Scientist: The target is a polymerase beta nucleotidyltransferase domain-containing protein from Bacillota, possibly just one domain of it: MIQQKHIIKCNLSDAIIRDMEAIAKRYPIRKIVLFGSRARGDNRINSDIDIAIYTFSDFDCNNEGGFVSEIEDINTLLKFDIVFMNDVNDSKLISNINRDGVVIYERL

The starting binder is a nanobody, numbered sequentially rather than by an antibody scheme: EVQLVESGGGVVQPGGSLRLSCAASGFSIRYSKLYWYRQAAGIERELIASITGSGHSAYVDSVKGRFTISRDNSENTMYLQMNSLRAEDTGLYYCASLYYTSDGGPFYEYEYWGQGTLVTVSS

Predicted complex (target, then binder):
């Protein structure tokens, strides 16, 4: 089931979400999940933006560098912490993202 | 070896100005998002300004209009121009950068910090 980002409560501005969606559409990105304090709603105003990236199989290192560069160029004070789920071995982190994560972009 | 070195701190009267520098070595800042933080005694480090690889700057409300972040990629250096300084601006100022590598292996994010430069605003 696809979660609609507009009806899911998360502490992240609509402008940043729209910028991330626009970037993700230009890359083989399957899903972006907000996690951490902003997803739980217990963040401070200047907390980092923690995002987990799920990709399609044709995502390569050139895509990775380009995608990260565009995300980091979004006009915000805040720091992005970007995690590519293909690279994650930490089962506790995966479990936390599955438990607390808020889907902000998904393509099928 | 990757290093960030802050300089330009000092003692200044309220209303005064200082220009901080953050010189990077061991990597190019050309495409990096760069950050200034400050830490007053007994308080957590506060993000106060950032500048993107393409040059977009942003600030916390308490410094907007008084501080200007900039970068000079040819000198591999970031700056913070601080005007209209106030007593509450006193603190240790740090620069920070994220560095990413994807040398055919897993994508790694590295976080680099300077040692800090002290700014004291006293009457």
């Amino acid at each position: 089931m696809i979660q609609q980002k507009h009806i899911i409560k998360c502490n992240l501005s609509d402008a940043i979400i729209r910028d991330m969606e626009a970037i993700a559409k230009r890359y083989p990105i399957r899903k972006i999940v907000l996690f951490g304090s902003r997803a739980r709603g217990d963040n401070r105003i200047n907390s980092d933006i923690d995002i987990a990236i799920y990709t399609f199989s044709d995502f390569d290192c050139n895509n990775e560098g380009g995608f990260v560069s565009e995300i980091e160029d979004i006009n915000t004070l805040l720091k992005f912490d970007i995690v590519f789920m293909n690279d994650v071995n930490d089962s506790k982190l995966i479990s936390n993202i599955n438990r607390d994560g808020v889907v902000i972009y998904e393509r099928l | 070896e990757v290093q960030l070195v802050e300089s330009g701190g000092g003692v200044v009267q309220p209303g005064g100005s200082l220009r901080l520098s953050c010189a990077a070595s061991g990597f190019s800042i050309r495409y990096s998002k760069l950050y200034w933080y400050r830490q007053a005694a007994g308080i957590e480090r506060e993000l106060i300004a950032s500048i993107t690889g393409s040059g977009h700057s942003a600030y916390v409300d308490s410094v907007k209009g008084r501080f200007t972040i900039s970068r000079d990629n040819s000198e591999n250096t970031m700056y913070l121009q601080m005007n209209s300084l106030r007593a509450e601006d006193t603190g240790l100022y740090y620069c920070a950068s994220l560095y990413y590598t994807s040398d055919g292996g897993p994508f790694y994010e590295y976080e680099y910090w300077g040692q800090g430069t002290l700014v004291t605003v006293s009457s």

Where do they meet?

Colleague: Along the target's helix from Glu64 to Asp73, the following loop through Lys79, and the strand beyond. The binder's CDR2 meets target Asp73, Asn75 and Leu77, CDR1 holds the loop, and CDR3 reaches Lys79 and the helix. All structures and outcomes here are predictions, so experiments might show something different.

Scientist: Is a gain, a loss or no change predicted from H56K with F107L?

Colleague: A loss against the start, our first reference. In CDR2, Lys56 adds a salt bridge and a hydrogen bond to target Asp73. In CDR3, Leu107 still touches target Glu64 and Val68 but loses the phenylalanine's contact with Phe84. This mutant cannot separate the two effects.

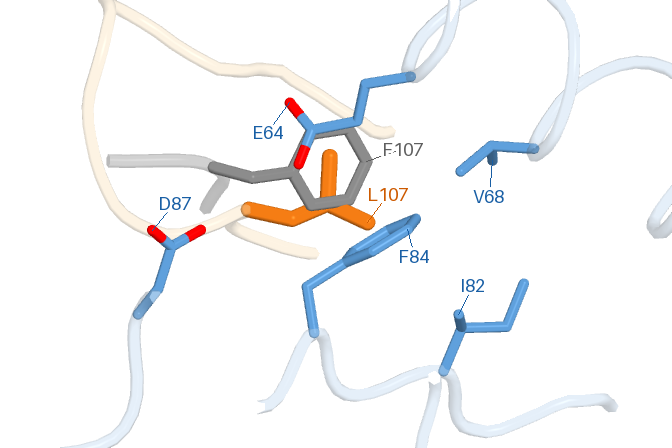
F107L near target Glu64, Val68 and Phe84, with the old side chain gray, the new one orange and target residues blue. Dashes in these pictures mark polar contacts in a single prediction; some don't hold up in repeat predictions, and the text doesn't count them.

Scientist: Would you expect G53A to push affinity up or down?

Colleague: Up, in the prediction, so this becomes the reference. Gly53 in CDR2 only grazes target Asp73, whereas Ala53 hydrogen-bonds to it through the binder backbone. Alanine's lower flexibility may steady the loop.

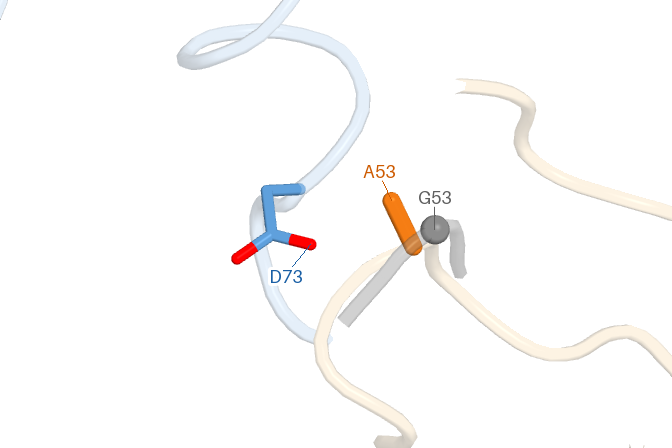
G53A beside target Asp73.

Scientist: In the model, does H56K alone tighten or loosen the complex?

Colleague: It loosens it. Lys56 keeps histidine's contact with target Asn75 and forms a salt bridge with Asp73, but binder Ser50 and Ala53 lose their hydrogen bonds to target Leu77 and Asp73, respectively. The new charge pair apparently fails to repay that cost.

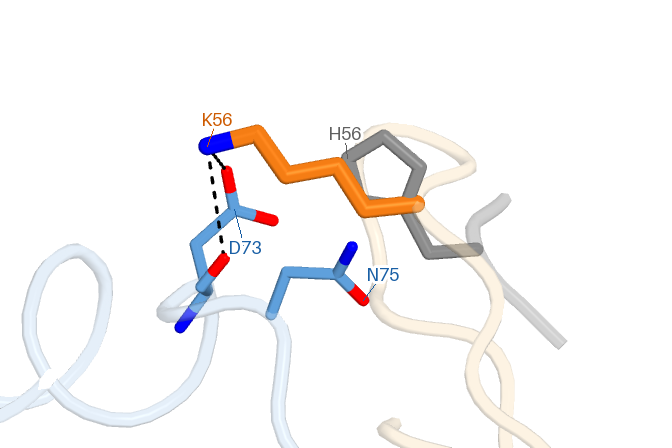
H56K beside target Asp73 and Asn75.

Scientist: Gain, loss or no change from A53Y?

Colleague: A large predicted loss. Ala53 bonds to target Asp73, but with tyrosine the binder cannot be placed reliably. The ring may be too big for a spot so near the helix.

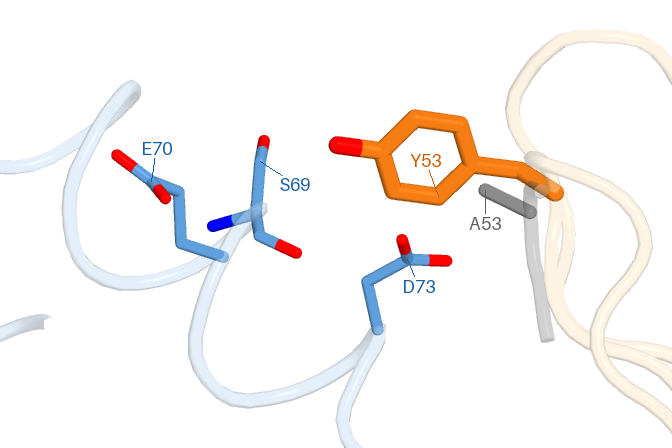
A53Y with target Ser69, Glu70 and Asp73.

Scientist: I'd welcome your opinion on whether A53Q moves affinity up or down.

Colleague: Far down, by prediction, again without a dependable structure. Even a flexible polar side chain fails to replace alanine beside target Asp73, which suggests that size is the problem.

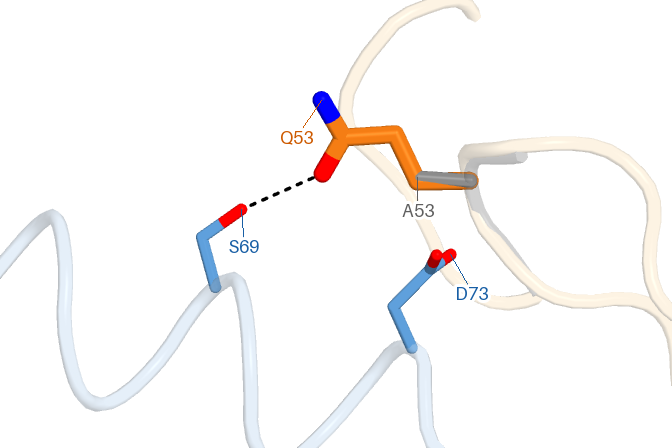
A53Q with target Ser69 and Asp73.

Scientist: Does Y35R tighten or loosen the modelled complex?

Colleague: It loosens it greatly. Tyr35 in CDR1 lies against target Lys79. The mutant's geometry is uncertain, but arginine would replace an aromatic surface with a positive charge beside another positive charge.

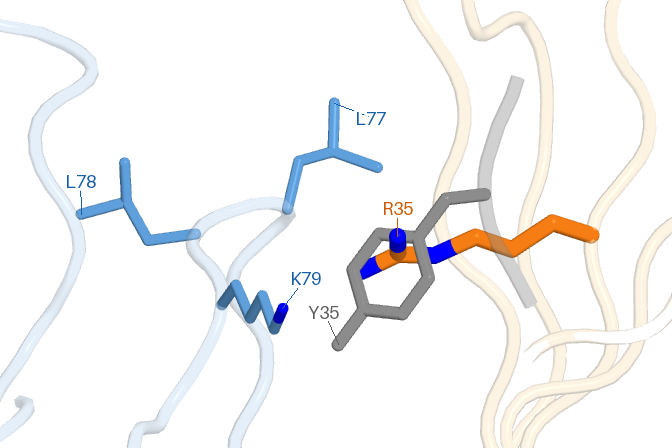
Y35R with target Leu77, Leu78 and Lys79.

Scientist: Is H56R with L98R a gain, a loss or neither?

Colleague: A large computed loss, with no trustworthy binding arrangement. In the reference, His56 touches target Asn75, and Leu98 in CDR3 rests on target Lys79. Repulsion between Arg98 and that lysine is plausible, though either mutation could be responsible.

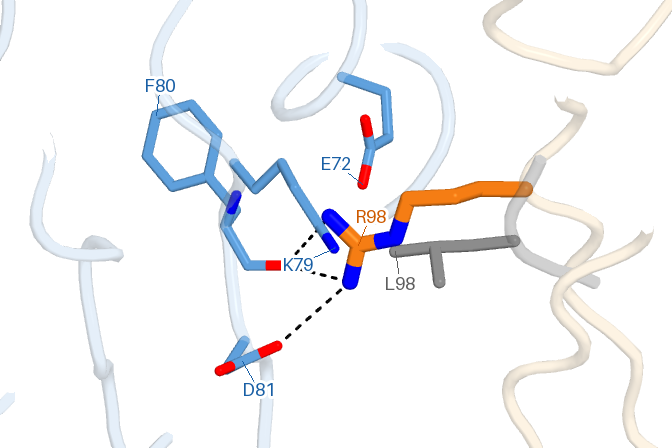
L98R with target Glu72, Lys79, Phe80 and Asp81.

Scientist: Which way would Y100T with D103G send affinity?

Colleague: Up, the model says, and both CDR3 mutations join the reference. Tyr100 lies against target Val68 and Glu72, hydrogen-bonding to the latter; Thr100 bonds to target Lys79 instead. Asp103 has no lasting contact, while Gly103 brushes target Glu64, Phe84 and Asp87. Binder Ser102 gains a backbone-to-backbone hydrogen bond with target Ile82, though binder Glu111 loses its salt bridge to Lys79. The loop may fit the target strand better, but neither mutation can take sole credit.

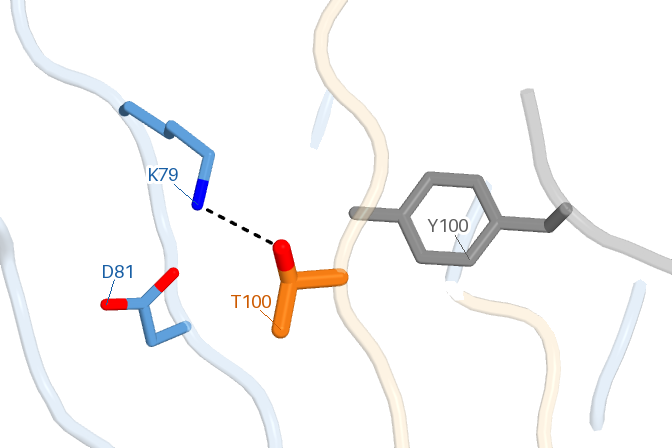
Y100T near target Lys79 and Asp81, with the old binder laid onto the new pose.

Scientist: On this reference, does H56K tighten or loosen the complex?

Colleague: Neither; modelled binding is about the same, and histidine stays. His56 now already hydrogen-bonds to the backbone of target Asp73 and touches Asn75. Lysine keeps both contacts and adds a salt bridge to Asp73, with no evident benefit.

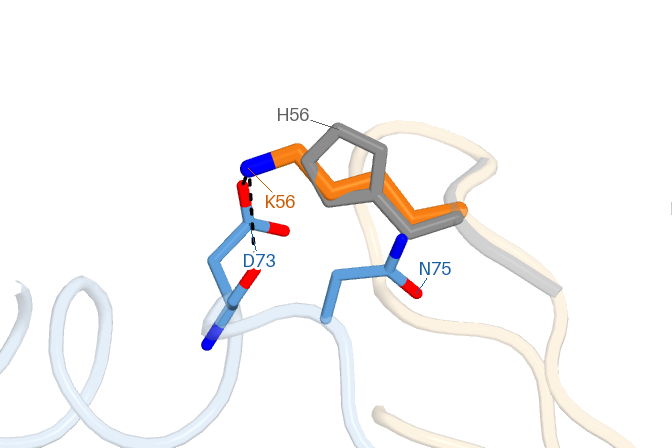
H56K with target Asp73 and Asn75.

Scientist: Gain, loss or no change from Y59L?

Colleague: Essentially no predicted change, so it is not kept. Tyrosine and leucine at this CDR2 position both just skim target Leu77, so there is probably little to win or lose.

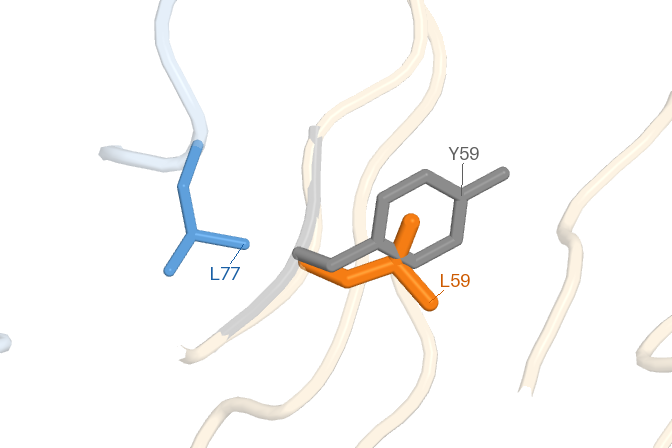
Y59L near target Leu77.

Scientist: In your view, does Y99V raise or lower affinity?

Colleague: It lowers predicted affinity sharply. Tyr99 in CDR3 leans on target Val68, while valine finds no stable contact. The binder shifts, and its Thr100 and Ser102 lose their hydrogen bonds to target Lys79 and Ile82. The ring may brace the loop.

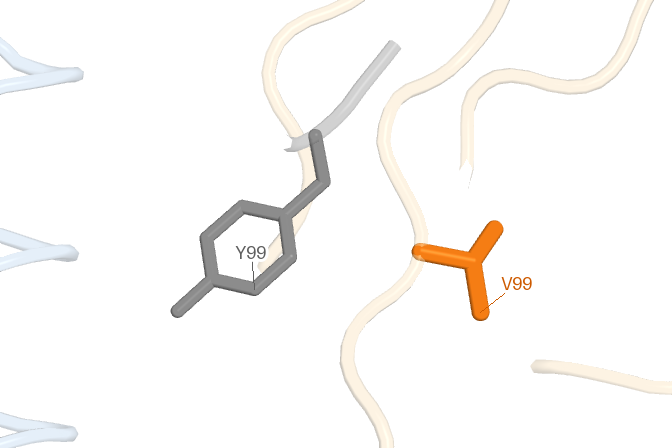
Y99V with the old binder laid onto the new pose and no target residue close enough to draw.

Scientist: Computationally, does S50T with T52A tighten or loosen the complex?

Colleague: It loosens it greatly, leaving no reliable pose. In the reference CDR2, Ser50 hydrogen-bonds to the backbone of target Thr76 and Leu77, and Thr52 to target Asp73. Alanine removes a bonding hydroxyl, and threonine's extra methyl may crowd position 50. Their shares of the damage are unknown.

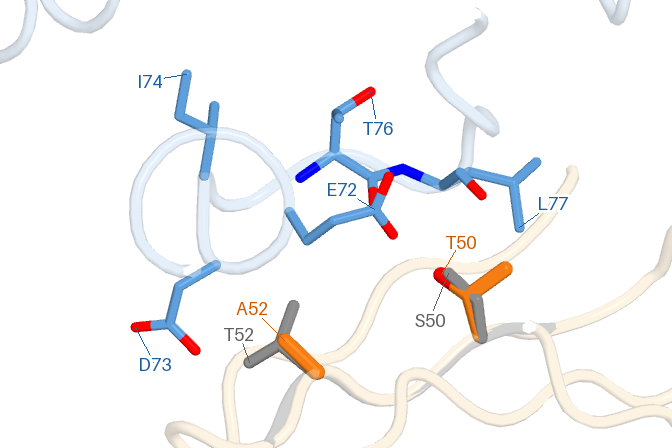
S50T and T52A laid onto the earlier pose, near target Asp73, Thr76 and Leu77.

Scientist: Does H56K with G103E bring a gain, a loss or no change?

Colleague: A large predicted loss. Lys56 trades histidine's hydrogen bond to target Asp73 for a salt bridge, and Glu103 loses glycine's light contacts. The binder shifts, parting its Glu44 from target Arg44 and its Leu98 from target Lys79. Since H56K alone is neutral on this reference, suspicion falls on G103E or the combination; glutamate may be unwelcome near target Glu64 and Asp87.

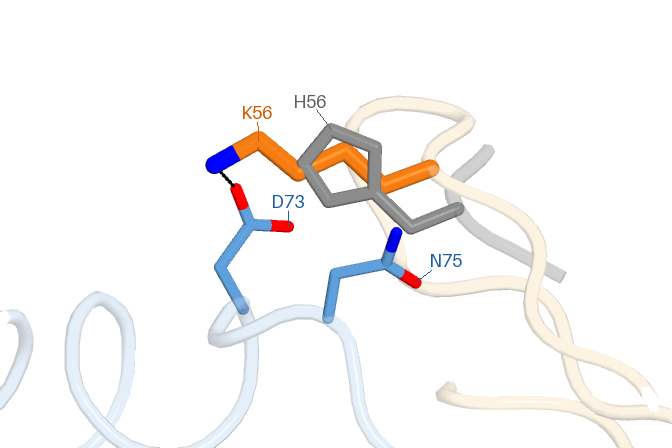
H56K next to target Asp73 and Asn75.

Scientist: Do you expect S50D to move affinity up or down?

Colleague: Far down in the model, which finds no convincing placement. Ser50 sits against target Leu77 and bonds to the loop's backbone. Aspartate would probably bury a charge there, and it cannot donate a hydrogen bond as the hydroxyl can.

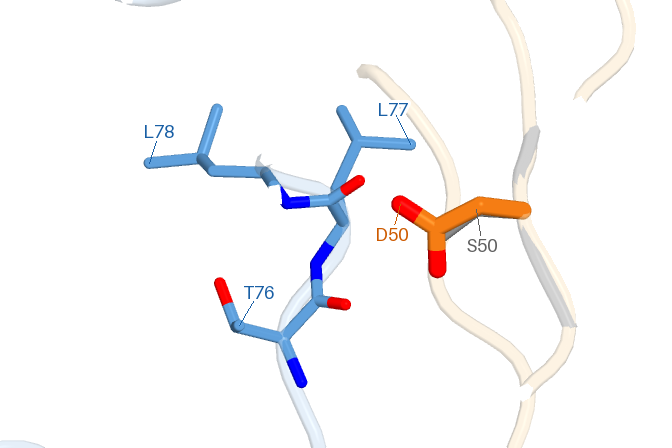
S50D laid onto the earlier pose, near target Thr76, Leu77 and Leu78.

Scientist: Is the modelled complex tighter or looser with Y35N?

Colleague: Much looser, and its structure is unclear. Asparagine is probably too short to replace tyrosine against target Lys79. With arginine also failing, the missing ring looks like the common cause.

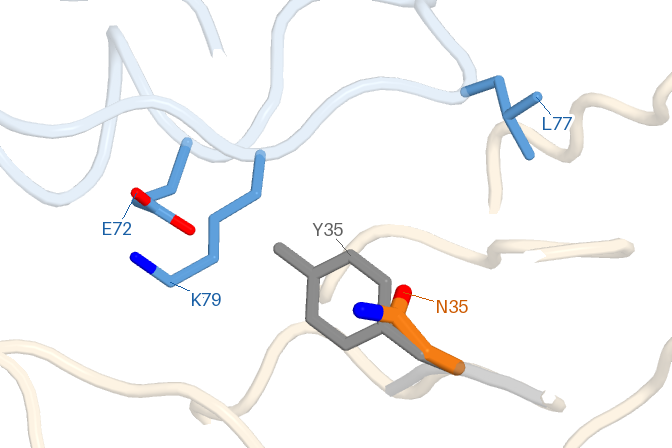
Y35N laid onto the earlier pose, near target Glu72, Leu77 and Lys79.

Scientist: Gain, loss or no change from T100V?

Colleague: A predicted loss. Valine has threonine's shape but no hydroxyl; it loses the hydrogen bond to target Lys79 and merely grazes Glu72. Binder Ser102 also loses its bond to target Ile82. The hydroxyl seems to help position this loop.

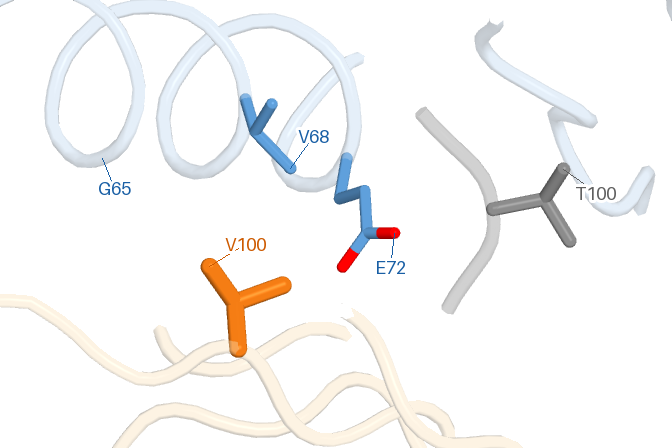
T100V near target Gly65, Val68 and Glu72, with the old binder laid onto the new pose.

Scientist: What's your opinion of S50W: affinity up or down?

Colleague: Predicted affinity falls steeply, and no credible pose emerges. Tryptophan presumably cannot fit where serine meets target Thr76 and Leu77. Each mutant with something larger at position 50 fares badly, consistent with a tight space.

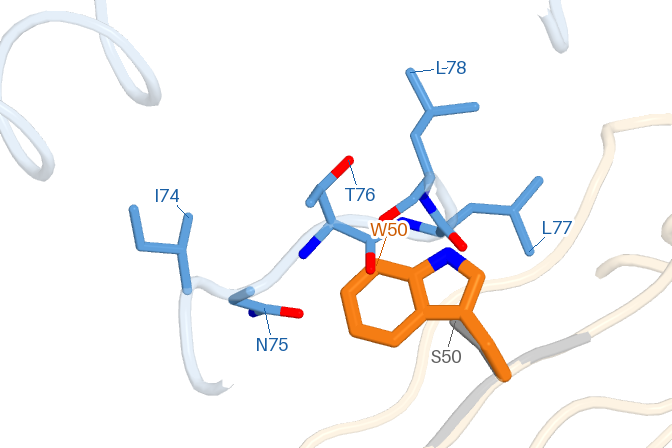
S50W laid onto the earlier pose, near target Ile74 through Leu78.

Scientist: In the model, does L98Y tighten or loosen the complex?

Colleague: It tightens it, giving a new reference. Both side chains rest on target Lys79, but their neighbours rearrange. Binder Thr100 now touches target Ile82, binder Ser102 bonds to target Glu64, and binder Glu109 forms a salt bridge with Lys79. Hydrogen bonds from binder Ser50, Thr100 and Ser102 to target Thr76, Lys79 and Ile82, respectively, are lost. An aromatic face may suit the lysine's long chain and positive charge better than leucine does.

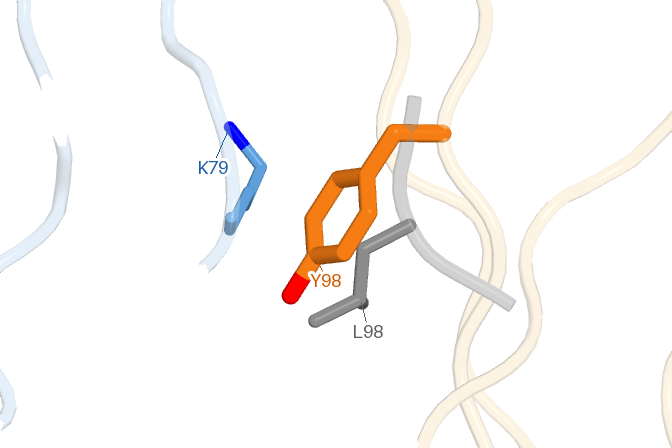
L98Y beside target Lys79.

Scientist: Is A58Y a gain, a loss or neither?

Colleague: A large predicted loss, with the binder's placement unresolved. Ala58 in CDR2 lies directly against target Leu77, probably leaving no room for a ring.

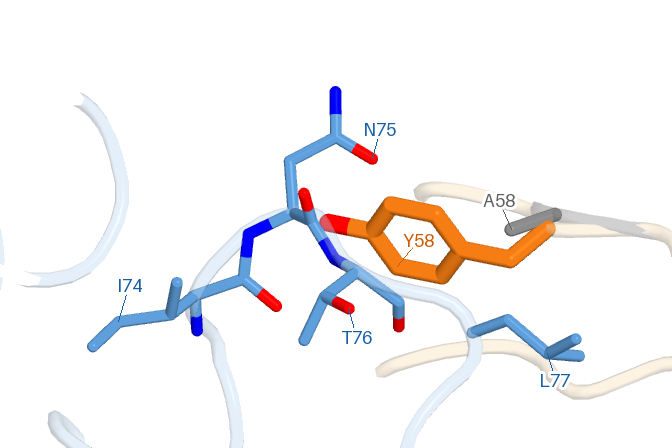
A58Y laid onto the earlier pose, near target Ile74 through Leu77.

Scientist: Which design comes out best overall?

Colleague: The one carrying G53A, L98Y, Y100T and D103G. It is predicted to bind far better than the start, and its interface is modelled with confidence: EVQLVESGGGVVQPGGSLRLSCAASGFSIRYSKLYWYRQAAGIERELIASITASGHSAYVDSVKGRFTISRDNSENTMYLQMNSLRAEDTGLYYCASYYTTSGGGPFYEYEYWGQGTLVTVSS

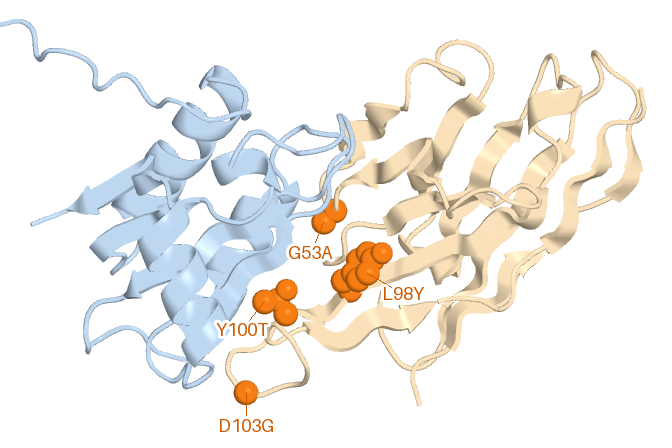
The whole final complex, with the target pale blue, the binder pale orange and side chains that differ from the start as orange spheres.

Scientist: So what does this target want from a binder?

Colleague: The predictions favor a compact CDR2. Binder Thr52, Ala53 and Ser54 supply hydrogen bonds to target Asp73, while binder Ser50, Ala58 and framework Leu47 surround target Leu77. Binder Lys33 holds the target loop's backbone and binder Glu44 pairs with target Arg44, though no mutant tests those two positions.

For target Lys79, they favor tyrosines at binder positions 35 and 98, with Glu109 providing the opposite charge. Elsewhere in CDR3, they favor the ring of Tyr99, threonine over valine at 100, and glycine at 103, although that position only changes alongside another.

They argue against bulk at binder positions 50, 53 and 58, an acid at 50 and possibly 103, and arginine facing target Lys79. Histidine is worth keeping at 56, where lysine adds a salt bridge without ever improving predicted binding.